# Fitting a minibinder to a DUF4817 domain

The surface that this binder covers is mostly helical. One target helix presents alanines and a glycine among larger hydrophobic side chains, with polar groups along the edges. A second helical stretch adds a histidine, a leucine and a cysteine before running into a loop. The target is a DUF4817 domain-containing protein from *Trichonephila clavipes*, and the sequence used may represent just one domain.

Target sequence: MAEYTNADKADMILAYGATDCNGRAAQRLYAERHPIRRTPAHTMFARLHQQLCETGSFRRQHVIEIGRHVPN

Starting binder, 88 residues: MEELIKEVEELIKEIEELIKELRKSGEEKDEKTIKGAVVFIKTIKRLLKKIKGKEDEDDEEKEEVLSTLIEMLNHAKSVLERARDRSS

This is the structural model for those sequences.
Amino acid sequence: MAEYTNADKADMILAYGATDCNGRAAQRLYAERHPIRRTPAHTMFARLHQQLCETGSFRRQHVIEIGRHVPN
Amino acid sequence: MEELIKEVEELIKEIEELIKELRKSGEEKDEKTIKGAVVFIKTIKRLLKKIKGKEDEDDEEKEEVLSTLIEMLNHAKSVLERARDRSS
Repeated sequence: MAEYTNADKADMILAYGATDCNGRAAQRLYAERHPIRRTPAHTMFARLHQQLCETGSFRRQHVIEIGRHVPN
Repeated sequence: MEELIKEVEELIKEIEELIKELRKSGEEKDEKTIKGAVVFIKTIKRLLKKIKGKEDEDDEEKEEVLSTLIEMLNHAKSVLERARDRSS
């Protein structure tokens, strides 16, 4: 299973912001910027952004997921 | 933990300076990079503010999130440095 690193997540947020927080446009820009990588589904961009904005709403597992793949 | 918060704050300031440098150069190729960086920094600042406001939460959990932010910030800084260097 391909996992997104913290660097990949940063690149996702950079693409999301660059495209006026539009997930489909962010997906296209991300793929253009990083053609070798596996491109995330277009819904993942908004989801990641929302998760980072809502850290206080996650239990232990969800907080860990925001920062990295589930480590348990 | 105080050390990790300070590192996050320092990286934010560095990225804000890089954004200012890119804006000052005025090149159209940097507009999307700047827009993305602005959203990125706003998101990180919001998360940092929430972490600093949660005095009751486990320091280990806070440190884990802060370490993640530092990795993301270092990467974003490198992206902006490369954009700046391509402008020169």

The binder engages through its second and third helices. From helix 2, F40 lies against target A10, I13 and L14, V39 covers target G17, T43 hydrogen-bonds to target H49, and K35 forms a salt bridge with target D20. From helix 3, M72 and V79 add packing, while E71 and H75 hydrogen-bond to target N6 and D11, respectively.

All structures and effects on binding described here come from computational prediction, not measurement. Each variant is made from, and compared with, the working design, meaning the best design so far. Target residues are marked as such, and all others belong to the binder.

## T43N and H75K

With T43N in helix 2 and H75K in helix 3, predicted affinity is much lower. N43 keeps the hydrogen bond to target H49, and K75 exchanges a hydrogen bond to target D11 for a salt bridge. Nearby packing is rearranged, with F40 leaving target A10, but the contacts do not clearly explain so large a drop. The starting sequence remains the working design.

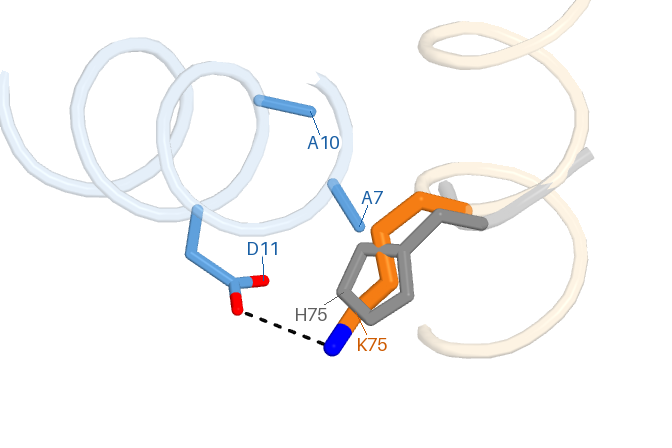
H75K, with the old side chain in gray, the new one in orange, and target A7, A10 and D11 in blue. These views use one predicted model apiece and draw its polar contacts as dashes; the text follows the consensus of the predictions, so the two can differ.

## E61D, T68L and E71F

The helix 3 replacements E61D, T68L and E71F lower predicted affinity. Position 61 makes no lasting contact in either form. L68 and F71 both rest against target N6, but the hydrogen bond from E71 is gone. Surrounding an amide with hydrophobic groups while removing its polar partner is a plausible cost.

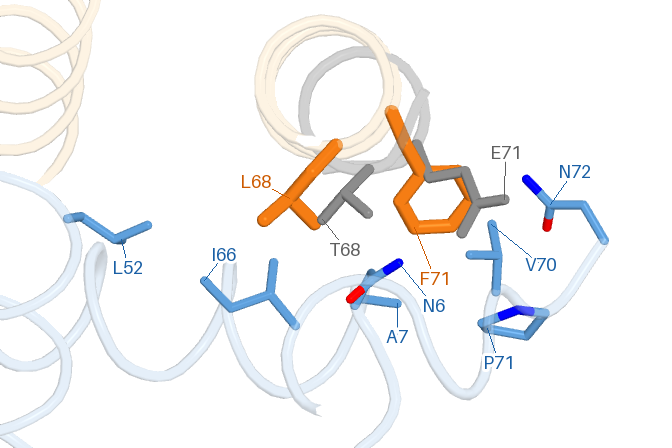
E71F and T68L, with target residues including N6 and A7.

## G36A and A76L

Predicted affinity falls when G36A is paired with A76L. The original small residues only graze the target, whereas A36 presses on target L14, G17 and A18, and L76 meets target L14. The binder shifts, and T43 loses its hydrogen bond to target H49. The added bulk may displace helices that already sit close to the surface.

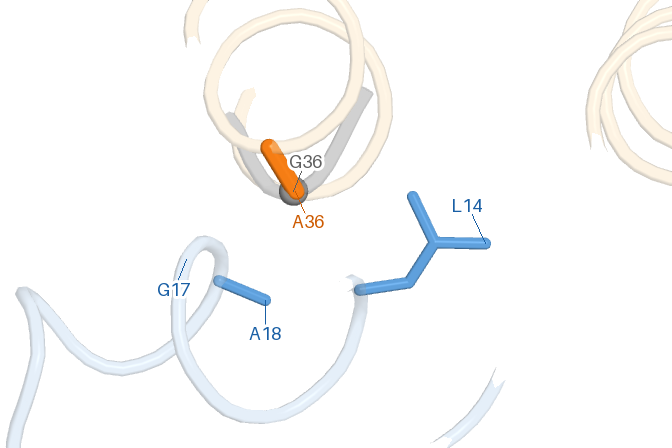
G36A beside target L14, G17 and A18.

## R46G and K50L

R46G and K50L, both in helix 2, leave predicted affinity about the same. The variant gives up R46's packing against target C53 and K50's hydrogen bond to that residue's backbone. In exchange, L50 touches target G56, and K54 bonds to its backbone. The old contacts appear dispensable or replaceable, and the working design stays as it is.

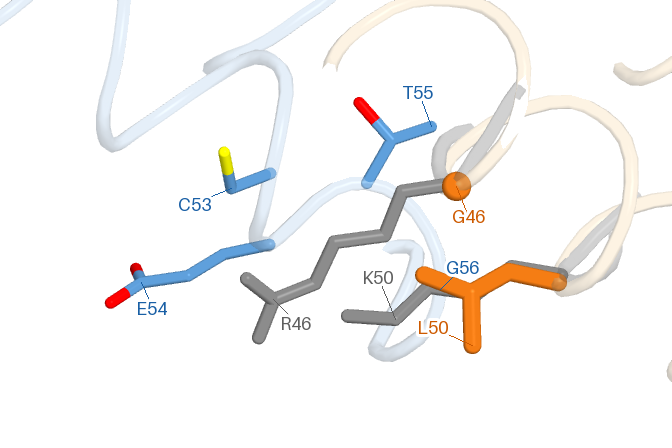
K50L and R46G near target C53, E54, T55 and G56.

## G36L, K54N and A76G

Combining G36L, K54N and A76G gives far lower predicted affinity. All the original residues touch the target lightly, and the variant cannot be placed reliably enough to read new contacts. Leucine at 36 is a reasonable suspect, since glycine there lies close to the target helix around G17, but its effect is not isolated.

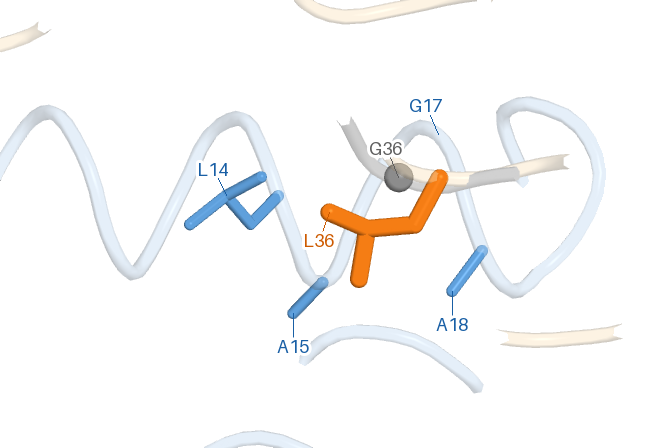
G36L with target L14, A15, G17 and A18.

## K54M and E71D

Predicted affinity is essentially unchanged by K54M and E71D, and neither is kept. Loop position 54 loses its faint contact with target T55 and G56. D71, although shorter than glutamate, still hydrogen-bonds to target N6, suggesting that the carboxylate matters more here than side-chain length.

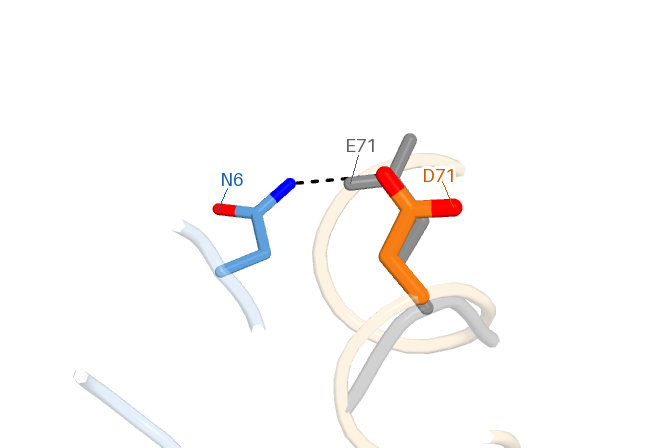
E71D next to target N6.

## K32Q and E61Y

The variant carrying K32Q and E61Y roughly matches the working design in predicted affinity and is set aside. Q32 settles against target A18 and L29, where lysine made only glancing contact, and Y61 newly reaches target I64. Extra contact at the margins need not improve a prediction.

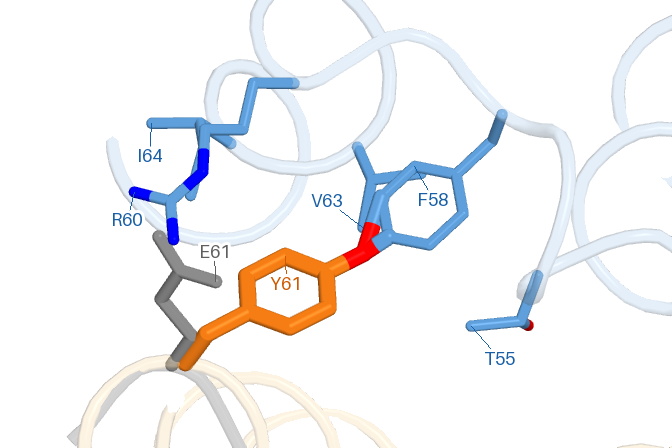
E61Y with target residues including F58, R60 and I64.

## L47A and D56R

With L47A in helix 2 and D56R in the following loop, predicted affinity is higher. Leucine rested on target T55, while alanine only skims target L52 and T55. M72 now reaches target L52, and K50 trades its bond to the target C53 backbone for packing against target E54.

The smaller side chain may let its neighbors settle more comfortably. Position 56 has no persistent contact before or after, although its charge reversal could act at a distance. The contributions cannot be separated, and both replacements enter the working design.

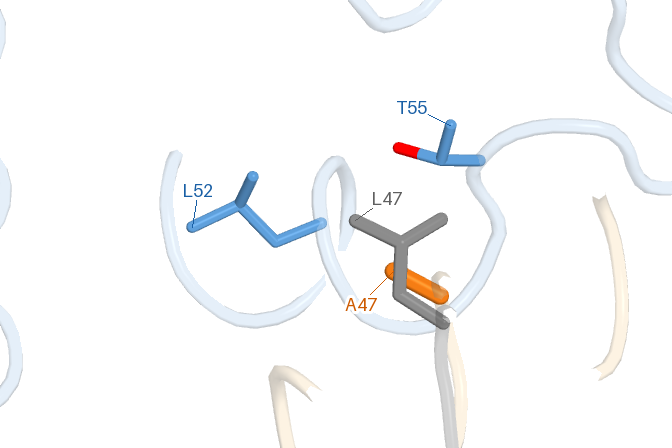
L47A beside target L52 and T55.

## K32I and A76I

K32I and A76I together reduce predicted affinity. Position 32 remains at the fringe of the interface. I76 reaches target A10 and L14, while F40 loses target L14 and H75 loses target A10. The branched side chain may be competing for a surface that its neighbors already cover.

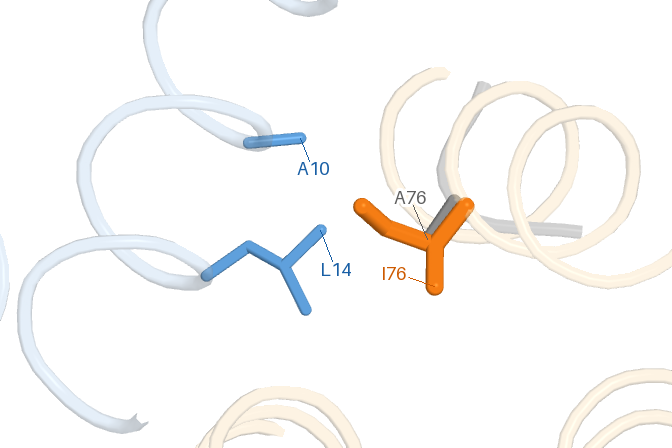
A76I with target A10 and L14.

## K50A and V65I

Little changes in predicted affinity with K50A and V65I, so neither is adopted. Alanine largely withdraws from target E54 and G56, position 65 moves from target T55 to target G56 and S57, and E61 gains a salt bridge with target R59. This edge again seems to accept alternative arrangements.

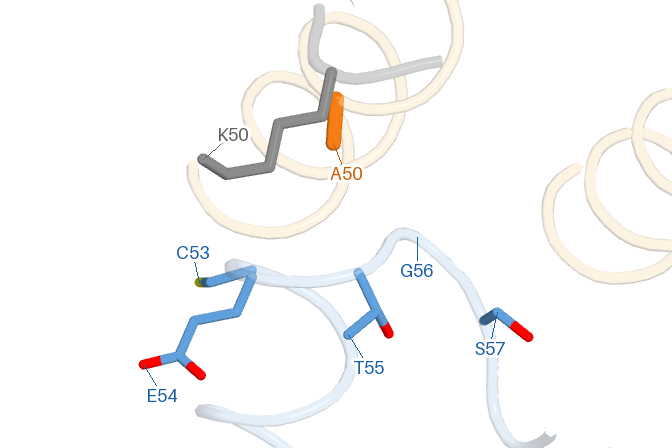
K50A alongside target C53 through S57.

## V39L, K54S and T68N

Predicted affinity rises with V39L, K54S and T68N. Valine touched target G17 and C21, and the longer leucine also reaches target I13, Y16 and H49, spanning both helical parts of the site. N68 hydrogen-bonds to target N6, which threonine scarcely reached, while S54 gives up contact with target G56.

Fuller hydrophobic packing and a well-matched amide could each contribute, but neither is tested alone. All three replacements join L47A and D56R in the working design.

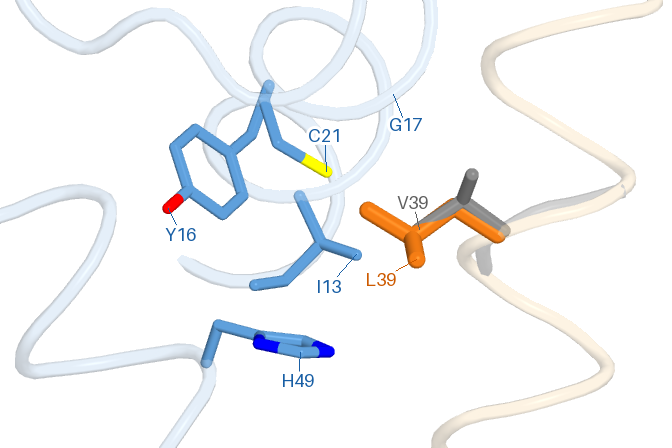
V39L among target I13, Y16, G17, C21 and H49.

## E31R, K32A and E61Q

Introducing E31R, K32A and E61Q leaves predicted affinity about level. Position 31 stays clear of the target, A32 loosens the contact with target A18, and Q61 just brushes target R59. These peripheral charges seem to matter little in combination, and the replacements are not retained.

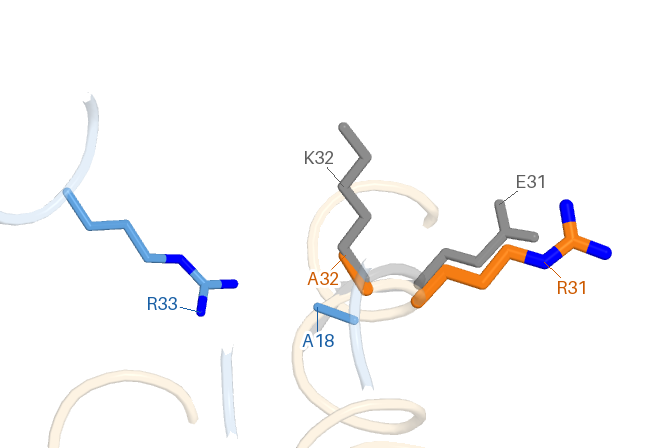
K32A and E31R with target A18 and R33.

## G36L, L39S and A47S

Predicted affinity drops sharply with G36L, L39S and A47S, all in helix 2. No dependable binding geometry emerges, so any explanation rests on the old contacts. Serine probably cannot reproduce L39's broad packing, and leucine may crowd the close approach at 36. Both variants containing G36L behave this way, though each has other replacements.

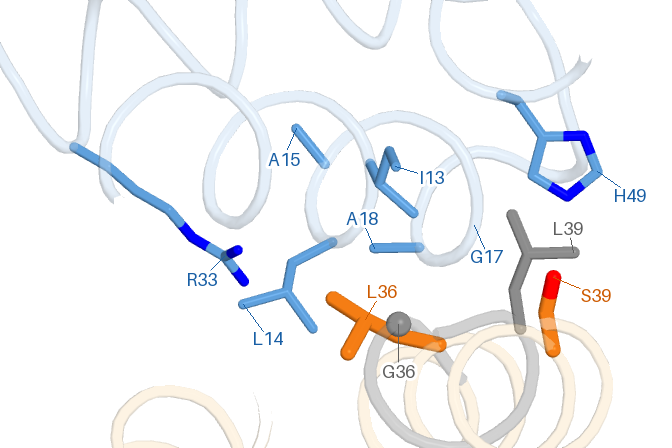
L39S and G36L with target residues including I13, L14, G17 and H49.

## A37V, M72L and A76L

The combination of A37V, M72L and A76L has lower predicted affinity. V37 and L76 both press on target L14, which the alanines hardly touched. L72 meets target F58 in place of methionine's partners, target N6, K9, A10 and L52, and E71 loses its bond to target N6. Crowding and the loss of methionine's flexible reach are both possible causes.

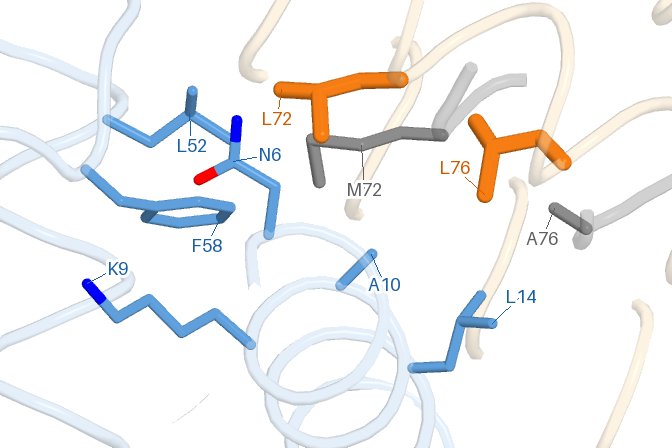
M72L and A76L with target N6, K9, A10, L14, L52 and F58.

## F40M and I51A

F40M and I51A, in helix 2, bring predicted affinity down. M40 contacts target A10, I13 and L14, as phenylalanine does, and A51 loses only a slight touch on target T55. The contacts alone do not explain the result, although a rigid aromatic ring may cover this patch better than a flexible chain.

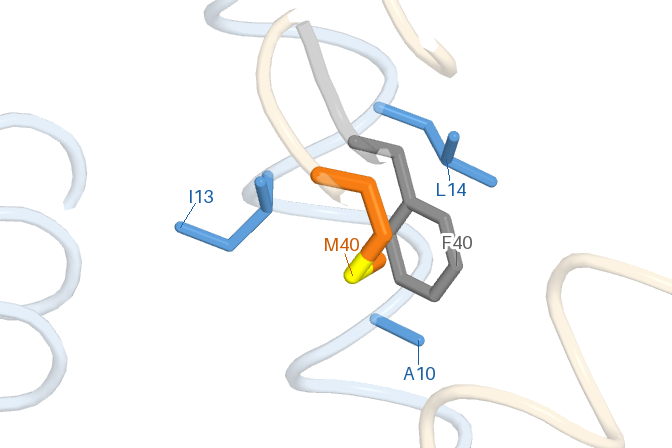
F40M against target A10, I13 and L14.

## K32M and L39G

With K32M and L39G, predicted affinity is lower. M32 keeps target A18 and adds target L29, but G39 abandons the whole patch that leucine covered. Since other replacements at 32 appear in neutral variants, the missing side chain at 39 is the likelier cause.

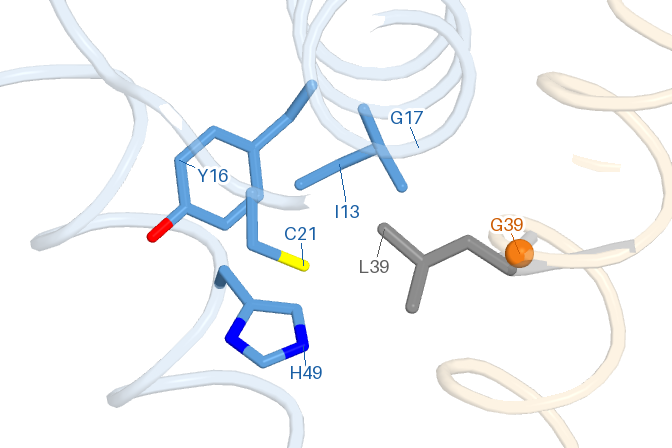
L39G with target I13, Y16, G17, C21 and H49.

## L39Y and A76L

Pairing L39Y with A76L makes predicted affinity much lower. Tyrosine keeps most of leucine's partners, though not target Y16, and hydrogen-bonds to target H49. T43 meanwhile loses both its bond and its packing with that histidine, and L76 again meets target L14. The larger ring may displace T43 from its partner, with A76L possibly adding to the cost.

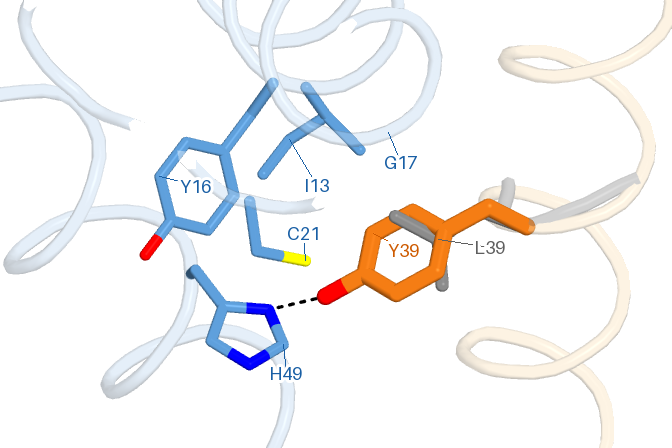
L39Y, with the old binder laid onto the new pose, beside target I13, Y16, G17, C21 and H49.

## T43F and E71H

T43F and E71H yield lower predicted affinity. F43 lies against target I13, H49 and L52 but cannot make threonine's hydrogen bond, and L39 loses target I13, Y16 and C21, perhaps because the ring intrudes. H71 touches target N6 without bonding to it. Either replacement could be responsible, and neither is kept.

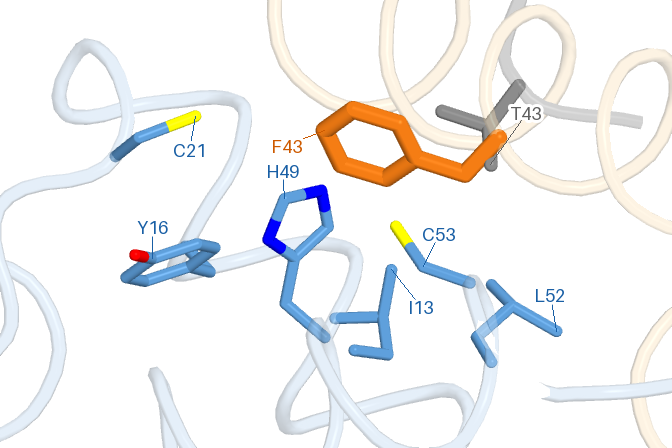
T43F with target residues including I13, H49 and L52.

## What this target wants from a binder

The best design overall carries V39L, L47A, K54S, D56R and T68N. Its predicted affinity is higher than that of the starting binder, and its interface is modelled with confidence.

Final sequence: MEELIKEVEELIKEIEELIKELRKSGEEKDEKTIKGAVLFIKTIKRALKKIKGSEREDDEEKEEVLSNLIEMLNHAKSVLERARDRSS

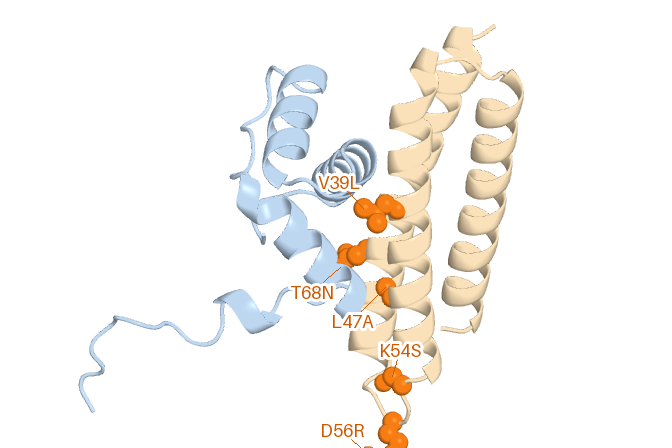
The whole final complex, with the target in pale blue, the binder in pale orange, and side chains that differ from the start as orange spheres.

The predictions favor a hydrophobic center built from L39, F40 and M72, with V79 covering target L14. At 39, a medium aliphatic side chain appears to fit best, since variants with glycine, serine or tyrosine all fare worse than the leucine design. Because replacements always come in groups, such single-position preferences remain inferences.

Around that center, the predictions favor matched polar groups: threonine at 43 for target H49, histidine at 75 for target D11, and an amide at 68 with a carboxylate at 71 for target N6. K35 pairs with target D20 but is never varied. Alanine at 47 is favored in combination with arginine at 56, while positions 31, 32, 46, 50, 54, 61 and 65 all tolerate some change.

The predictions argue against replacing G36 or A76, placing aromatic rings at 39 or 43, and removing the hydrogen bond from position 71 to target N6. On this surface, added bulk appears useful only where it reaches more of the target without dislodging its neighbors' contacts.